# Mutating a minibinder against a DUF4919 protein

The target is a DUF4919 domain-containing protein from Pseudomonadota.

Target sequence: MKYIILALLMCCYQSHAKEDISISLANNSAAEQAKKAQIFRLIEQYDLEKWWFTEKIVIDETTRSPFSHPVLTLGASRPDADLSGLSQLLHEQIHWYEDSRKEQVKNTISALKKIYPEVPVGYPEGARSESSTYLHLAVCLMELDALTAVVGQEKARAVIANNGKYFYKWIYKTILKDGDKIRDVLKNNDLYI

Starting binder: SAEEVLKSFYALLNELAAAVPDSDVPDQIHFQAPIILPNDDDTPDPEATRRMMAEIRRLIAES

Backbone model:
């Protein structure tokens, strides 16, 4: 009886821990294989289940940038920069989270407009549109907090500050400065992980 | 220079945004920063950026 209970617990544990993870290579290149190895290192090194909203990942060395839909797709650049890779992975997974919460997104954008009546539109300071800039305040705030939970505040803030040198400059700077205020908006509108 | 490549890249992204209405843009254009991963001296990788710019020009031409 004791061994049957233990075997059942281990069977349940293995079933839970063996979530289906599909990482495919678009071109089977050496760079794509190195990037896949990075993603597996991140999955084995960190507990990412809380932020795992889609099971299917494509690595495509020809892609113009990471993107979330229709399939979470990563480029093959810098397979040696694990914290940057983690940030990219979490960012695109968070887009899958918000995609299922369209009403919460709408309410969050409305609330953020009251705090930030004017936001940059266009790259590199903001996003492609006004609503996309507000959306990315939410997504990038959740990215910062996910990184904080996984690697600690110092490393998380350093990664976010580095991202902000090149893209979403105003967005990343604003969440580093006003993070608590933005986080409260997200929580109050049920758009938080 | 890396700075000139980045400036050209931002201009192309803004051209794409202007050419395609927001309601018609698929989620795959939600970029995670940095599109250009930093190198050892914290300078954007110009080769990766140039490749990305060629892809974006292709997408604009097909739209």
């Amino acid at each position: 009886m004791k061994y049957i209970i233990l075997a059942l617990l281990m069977c349940c544990y293995q079933s839970h821990a063996k979530e289906d993870i599909s990482i495919s290579l678009a071109n089977n290149s050496a760079a794509e294989q190195a990037k896949k190895a990075q993603i597996f290192r991140l999955i084995e090194q960190y507990d990412l289940e809380k932020w795992w909203f889609t099971e299917k990942i494509v690595i495509d060395e020809t892609t113009r940038s990471p993107f979330s839909h229709p399939v979470l797709t990563l480029g093959a650049s810098r397979p040696d920069a694990d914290l940057s890779g983690l940030s990219q992975l979490l960012h695109e997974q968070i887009h899958w989270y918000e995609d299922s919460r369209k009403e919460q997104v709408k309410n969050t954008i409305s609330a953020l407009k009251k705090i930030y009546p004017e936001v940059p539109v266009g790259y590199p300071e903001g996003a492609r549109s006004e609503s996309s800039t507000y959306l990315h305040l939410a997504v990038c705030l959740m990215e910062l907090d996910a990184l904080t939970a996984v690697v600690g505040q110092e490393k998380a803030r350093a990664v976010i500050a580095n991202n902000g040198k090149y893209f979403y400059k105003w967005i990343y700077k604003t969440i580093l400065k006003d993070g608590d205020k933005i986080r409260d908006v997200l929580k109050n509108n049920d758009l938080y992980i | 220079s890396a700075e000139e490549v980045l400036k050209s890249f931002y201009a192309l992204l803004n051209e794409l945004a202007a050419a395609v209405p927001d309601s018609d843009v698929p989620d795959q254009i939600h970029f995670q920063a940095p599109i250009i991963l930093p190198n050892d001296d914290d300078t954007p990788d110009p080769e990766a950026t140039r490749r990305m710019m060629a892809e974006i020009r292709r997408l604009i031409a097909e739209s």

Every statement about binding here comes from evaluating interfaces in predicted structures, so neither structures nor outcomes are measured.

## Leu6 to Tyr, Asp27 to His

Binder Leu6 grazes target Tyr166, while binder Asp27 lies near another negative charge, target Asp99. What do tyrosine and histidine change?

Predicted binding is about the same, and the start remains the running best. Tyr6 rests against Tyr166 and His27 removes the like-charge pairing, but a backbone hydrogen bond to target Arg128 disappears. Gains and losses may cancel.

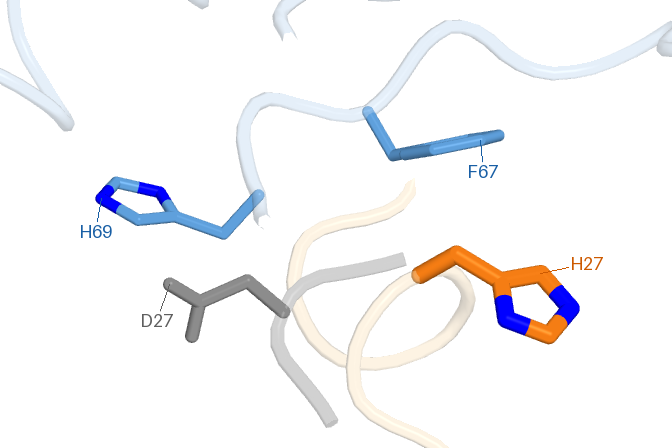
Asp27 to His near target Phe67 and His69, with the old side chain gray, the new one orange and target residues blue. Here and below, any dashes link polar atoms that lie close in one sampled model; the discussion ignores those that don't recur across predictions.

## Asn14 to Met, Val25 to Ile

In the binder's first helix, Asn14 leans on target Tyr123 and hydrogen-bonds to its backbone; in the second, Val25 skims target Arg128. How do greasier replacements fare?

The design ranks lower and yields no reliable pose. Methionine cannot donate a side-chain hydrogen bond, a plausible cost, though Ile25 may contribute.

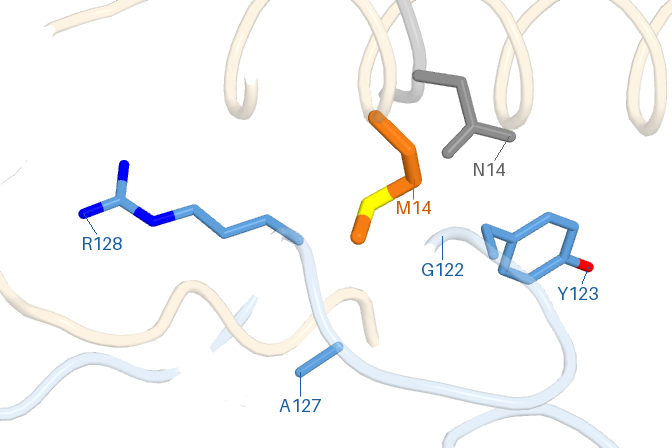
Asn14 to Met beside target Gly122, Tyr123 and Arg128.

## Asn14 to Trp, Ile29 to Met

What if tryptophan replaces binder Asn14 against target Tyr123, while methionine replaces binder Ile29, which has no consistent target contact?

Predicted binding is reduced, and the binder's placement is uncertain. The large indole ring may be unable to reproduce asparagine's backbone bond.

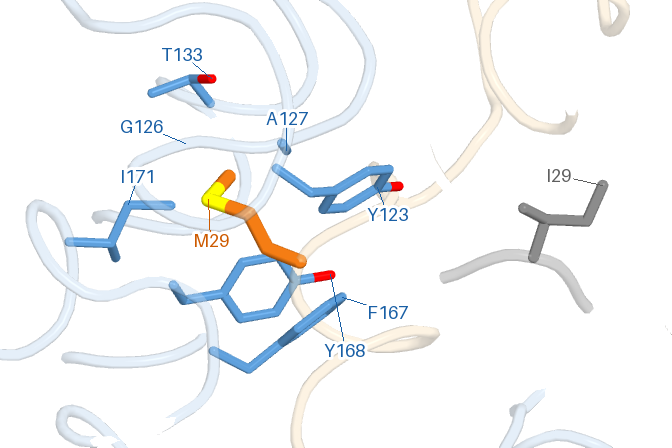
Ile29 to Met with target Tyr123, Phe167 and Tyr168.

## Asn14 to Asp, Arg51 to Met

Aspartate is shaped much like binder Asn14, the partner of target Tyr123. How does it do alongside methionine at binder Arg51, a third-helix residue without a regular target partner?

This pair comes out behind in the prediction, with no dependable pose. Aspartate lacks the amide's hydrogen-bond donor. All three replacements suggest a need for asparagine's size and chemistry together, although none is tested alone.

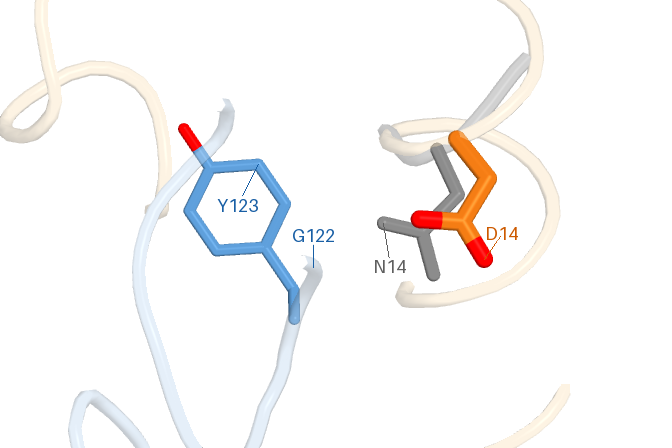
Asn14 to Asp beside target Gly122 and Tyr123.

## Pro21 to Glu, Asp42 to Thr

In the binder's loops, Pro21 brushes target Arg128 and the backbone of Asp42 hydrogen-bonds to target Tyr166. What follows from mutating both?

The result ranks lower, and no trustworthy contacts are available to explain it. Proline and aspartate often shape loops, so either mutation might disturb the backbone.

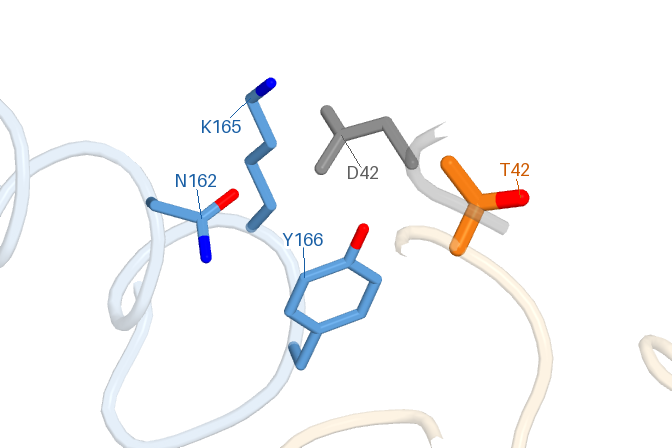
Asp42 to Thr near target Asn162, Lys165 and Tyr166.

## Leu13 to Asp, Gln28 to Glu

Binder Leu13 nestles against target Tyr123 and Phe167, while binder Gln28 just reaches target Phe67 and His69. Do acids suit these sites?

Predicted binding is reduced, with no clear pose. Putting a charge against two aromatic rings is probably costly, though the effect of Glu28 cannot be separated.

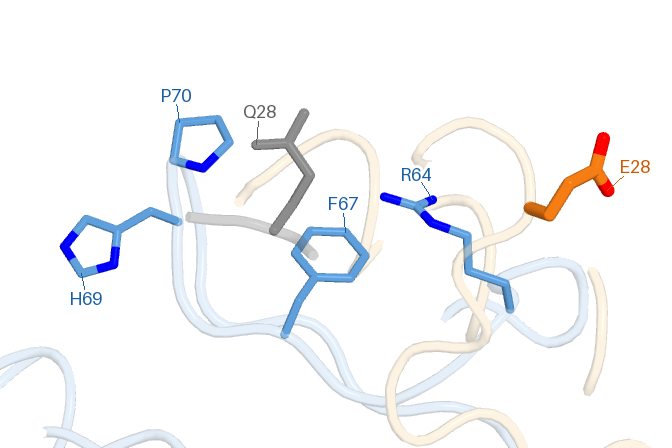
Gln28 to Glu near target Arg64, Phe67 and His69.

## Ile35 to Tyr, Pro38 to Leu

Ile35, in the binder's second helix, grazes target Arg64 and Ser65. Pro38, in the following loop, hardly meets target Arg78. What do larger side chains do?

The design ranks higher and becomes the running best. In a shifted pose, Tyr35 lies against target Pro66 and Gln88 and hydrogen-bonds to Glu143 and Asn163, while Leu38 meets target Tyr166. Binder Asp42 gains a salt bridge to Arg78. Both mutations turn marginal contacts into fuller ones, so either could be responsible.

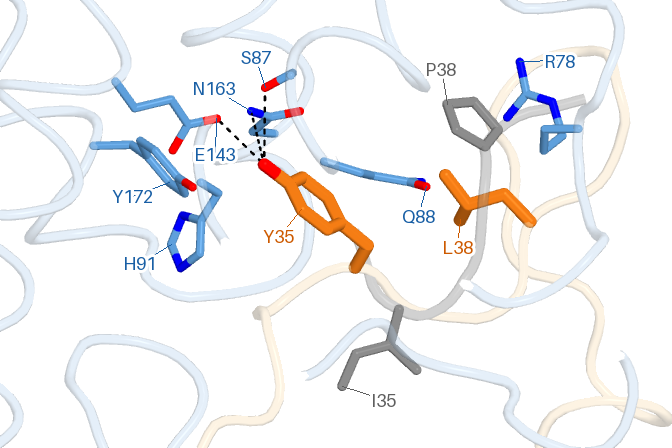
Ile35 to Tyr and Pro38 to Leu among target Arg78, Gln88, Glu143 and Asn163.

## Leu6 to Gln, Asp42 to Ser

Binder Leu6 now touches target Tyr166, and binder Asp42 pairs with target Arg78 while hydrogen-bonding to Asn162 and Tyr166. Can neutral polar residues stand in?

The design falls far behind in the prediction and cannot be placed reliably. Serine cannot form a salt bridge and glutamine is less hydrophobic than leucine, so both contacts probably suffer.

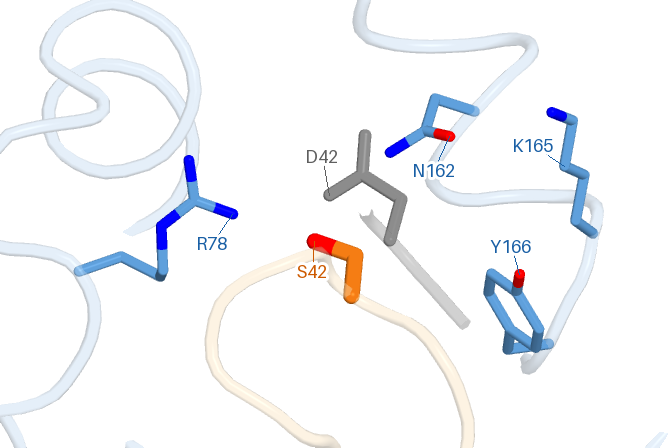
Asp42 to Ser near target Arg78, Asn162 and Tyr166.

## Pro34 to Met, Ile56 to Val

Pro34, in the binder's second helix, contacts target Phe167 and Tyr168; binder Ile56 has no lasting target contact. How do methionine and valine compare?

Predicted binding is greatly improved, making this the running best. Met34 fits against target Asn163, Phe167 and Tyr172. The pose shifts again, and target Arg128 gains a salt bridge with binder Asp24 and bonds to the backbones of binder Pro21 and Ser23. Since Val56 stays uninvolved, the likelier cause is methionine, which reaches farther than proline and suits a helix better, but it is not tested alone.

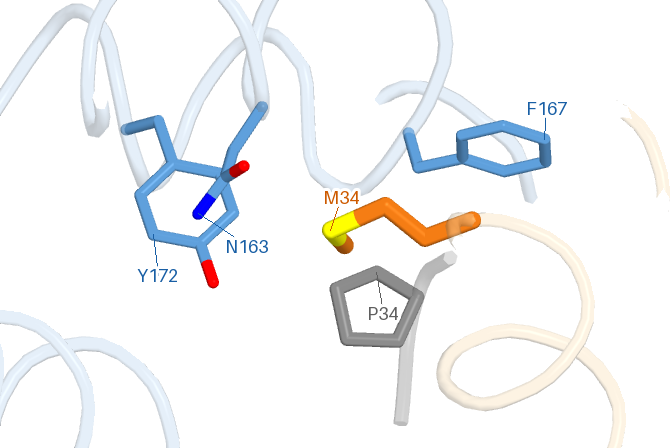
Pro34 to Met among target Asn163, Phe167 and Tyr172.

## Ser23 to Lys, Asp40 to Tyr

Binder Ser23 bonds to target Arg128 through its backbone, and binder Asp40 skims target Arg78. What happens with lysine and tyrosine in these loops?

This design ranks far lower. Lys23 keeps the bond and Tyr40 finds no stable partner, while binder Pro26 and Asp27 lose hydrogen bonds to target Tyr123 and Arg128, respectively. A more positive binder surface may sit poorly beside these arginines.

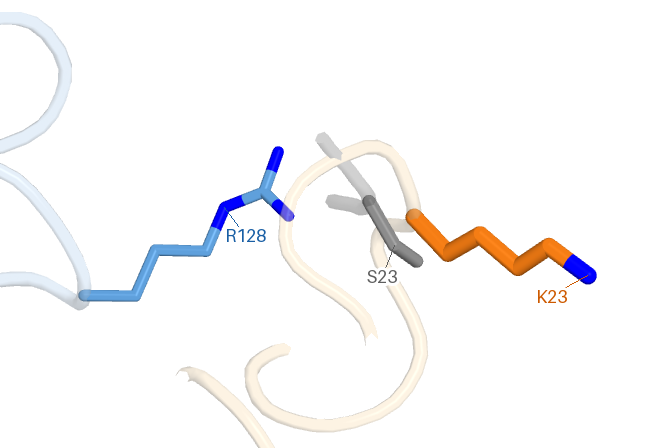
Ser23 to Lys beside target Arg128.

## Ala33 to Val, Asp42 to Asn

Binder Ala33 touches target Phe167, and binder Asp42 engages target Arg78 and Asn162. Do two conservative mutations matter?

They come out behind in the prediction. Val33 still meets Phe167, but binder Tyr10 and Leu38 lose it. Asn42 hydrogen-bonds to target Arg78 and Tyr166 without a salt bridge. Crowding, lost charge or both may be responsible.

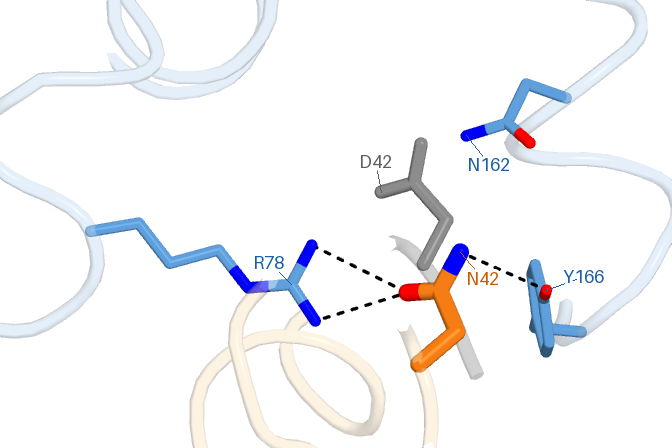
Asp42 to Asn near target Arg78, Asn162 and Tyr166.

## Tyr10 to Trp, Pro44 to Phe

Binder Tyr10 spans target Tyr123, Pro124 and Phe167 and hydrogen-bonds to the backbone of target Tyr166, a residue that binder Pro44 also touches. What is the effect of bigger rings?

Predicted binding is reduced. Trp10 contacts Tyr123, Pro124 and Tyr166 but gives up Phe167 and the hydrogen bond, and Phe44 has no persistent contact. Extra surface apparently cannot replace the original fit.

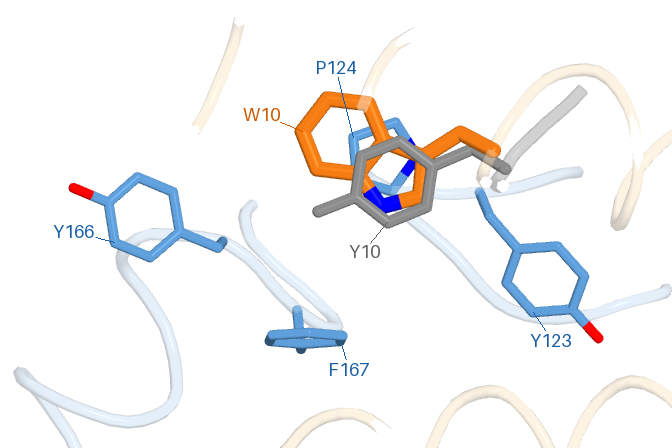
Tyr10 to Trp among target Tyr123, Pro124, Tyr166 and Phe167.

## Leu13 to Ile, Ala33 to Leu

Binder Leu13 rests on target Tyr123, and binder Ala33 on target Phe167. How do other hydrophobic shapes fare?

They rank far lower. Ile13 retains Tyr123, but Leu33 and binder Tyr10 lose Phe167, and binder Met34 leaves target Asn163 and Tyr172. As with valine, a larger residue at 33 seems to disrupt neighboring contacts, though Ile13 may share the blame.

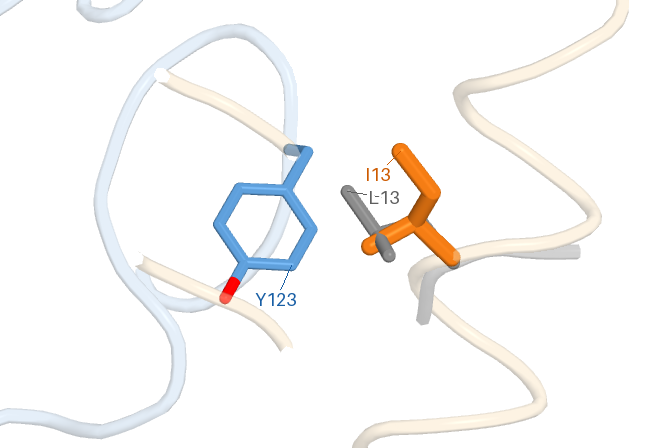
Leu13 to Ile beside target Tyr123.

## Tyr10 to Ile, Asp27 to Tyr

In the current pose, binder Asp27 hydrogen-bonds to target Tyr123, Ser132 and the Arg128 backbone, forms a salt bridge with Arg128, and touches His136. What if it changes along with binder Tyr10, which links target Tyr123 and Phe167?

Predicted binding is sharply reduced, leaving no credible pose. Tyrosine at 27 lacks the charge and isoleucine at 10 lacks the ring and hydroxyl, so two anchors are probably weakened together.

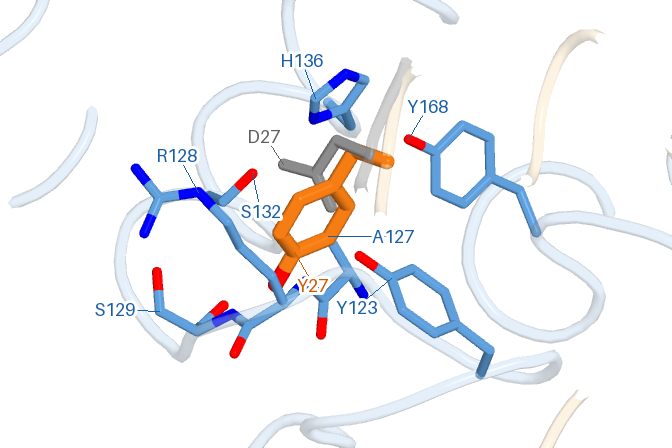
Asp27 to Tyr among target Tyr123, Arg128, Ser132 and His136.

## Asp27 to Thr, Gln28 to Glu

Binder Asp27 pairs with target Arg128, and binder Gln28 lies against target Phe67. Can the negative charge move one position along?

The design comes out far behind in the prediction. The pose shifts, with Glu28 forming a salt bridge to target Arg64 and Thr27 keeping target Tyr123 but losing Arg128 and Ser132. The new pairing apparently cannot compensate. Asp27 seemed replaceable at the start, so its value probably depends on the pose.

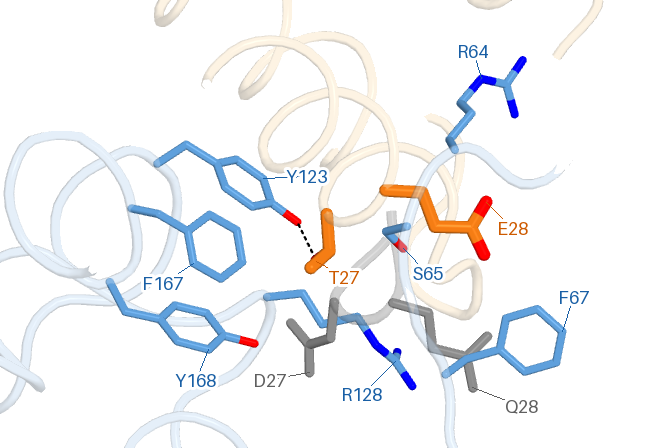
Asp27 to Thr and Gln28 to Glu with target Arg64, Phe67, Tyr123 and Arg128.

## Leu13 to Phe, Asn39 to Asp

Binder Leu13 meets target Tyr123, while binder Asn39 brushes target Arg78. What comes of offering a ring to the tyrosine and an acid to the arginine?

The pair ranks far lower. Phe13 keeps Tyr123 and Asp39 touches Arg78 without a salt bridge, while binder Asn14, Pro26 and Ala33 each lose a packing contact. Phenylalanine may displace its neighbors, though the contacts do not settle the cause.

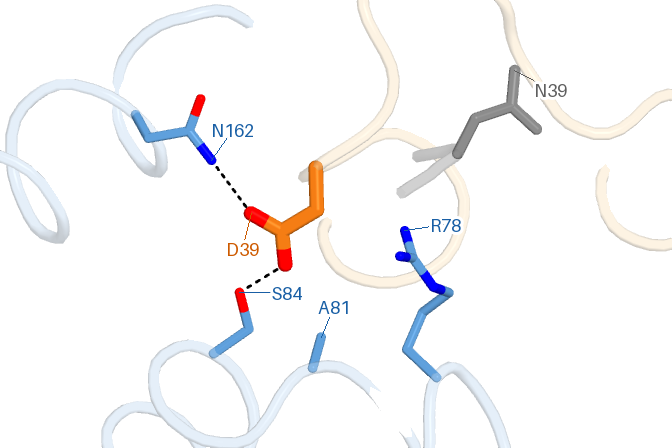
Asn39 to Asp near target Arg78, Ser84 and Asn162.

## Phe31 to Ala, Tyr35 to Ile

On the binder's second helix, Phe31 covers target Gln88, His91, Glu92 and Tyr168, and binder Tyr35 now contacts target Ser84 and Gln88. Will smaller residues serve?

Predicted binding is reduced. Ile35 keeps both partners and adds target Ser77, whereas Ala31 scarcely reaches His91 and Glu92. Losing the broad phenyl ring looks like the main cost.

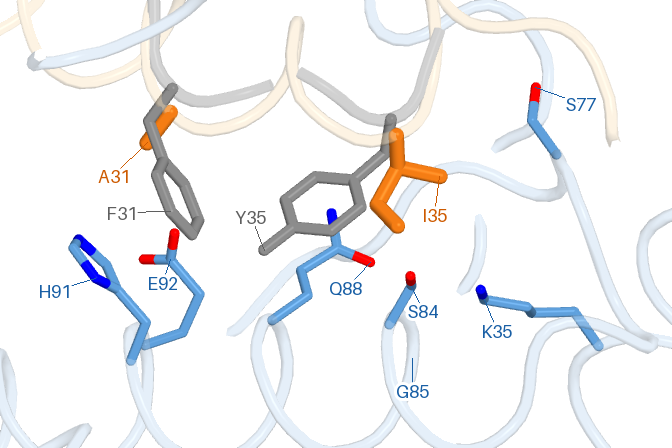
Phe31 to Ala and Tyr35 to Ile with target Ser84, Gln88, His91 and Glu92.

## Tyr10 to Gly, Val25 to Ile

Binder Tyr10 sits against target Tyr123, Pro124 and Phe167, and binder Val25 against target Phe67. What if the first shrinks and the second grows?

The design ranks lower. Ile25 retains Phe67, but Gly10 only grazes Tyr123, and binder Ala33 and Met34 lose contacts. Glycine removes the ring and may also loosen the helix.

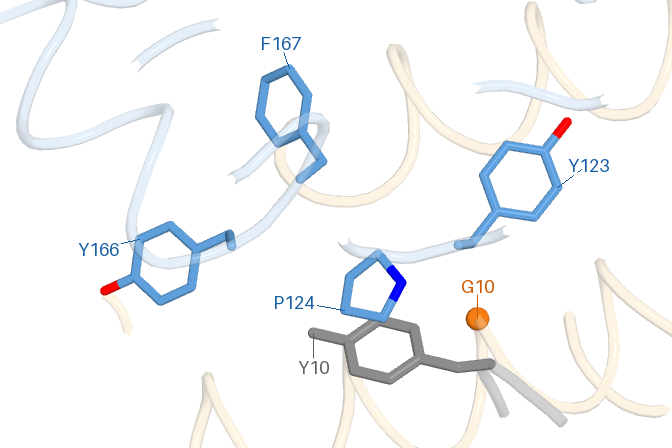
Tyr10 to Gly among target Tyr123, Pro124, Tyr166 and Phe167.

## The resulting binder

The best design overall carries Pro34 to Met, Ile35 to Tyr, Pro38 to Leu and Ile56 to Val. It ranks far higher than the start, with a confidently predicted interface.

Final binder: SAEEVLKSFYALLNELAAAVPDSDVPDQIHFQAMYILLNDDDTPDPEATRRMMAEVRRLIAES

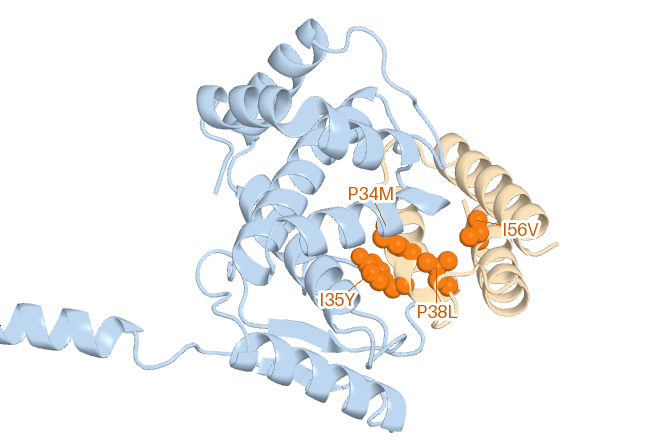
The final complex, with the target pale blue, the binder pale orange and side chains that differ from the start as orange spheres.

Because mutations come in pairs, preferences at single positions are inferences. The predictions favor close hydrophobic coverage of target Tyr123, Tyr166 and Phe167. On the binder, that means tyrosine at 10, leucines at 6, 13 and 38, a small alanine at 33 and a long, flexible methionine at 34. Binder Phe31 and Tyr35 extend the interface around target Gln88.

They also favor compact polar anchors on the binder: Asn14 for the backbone of target Tyr123, Asp27 for target Arg128 and Ser132, and Asp42 for target Arg78. They disfavor neutralizing those acids in the final pose, replacing Asn14, enlarging Ala33, charging or reshaping Leu13, and stripping the rings from Tyr10 or Phe31.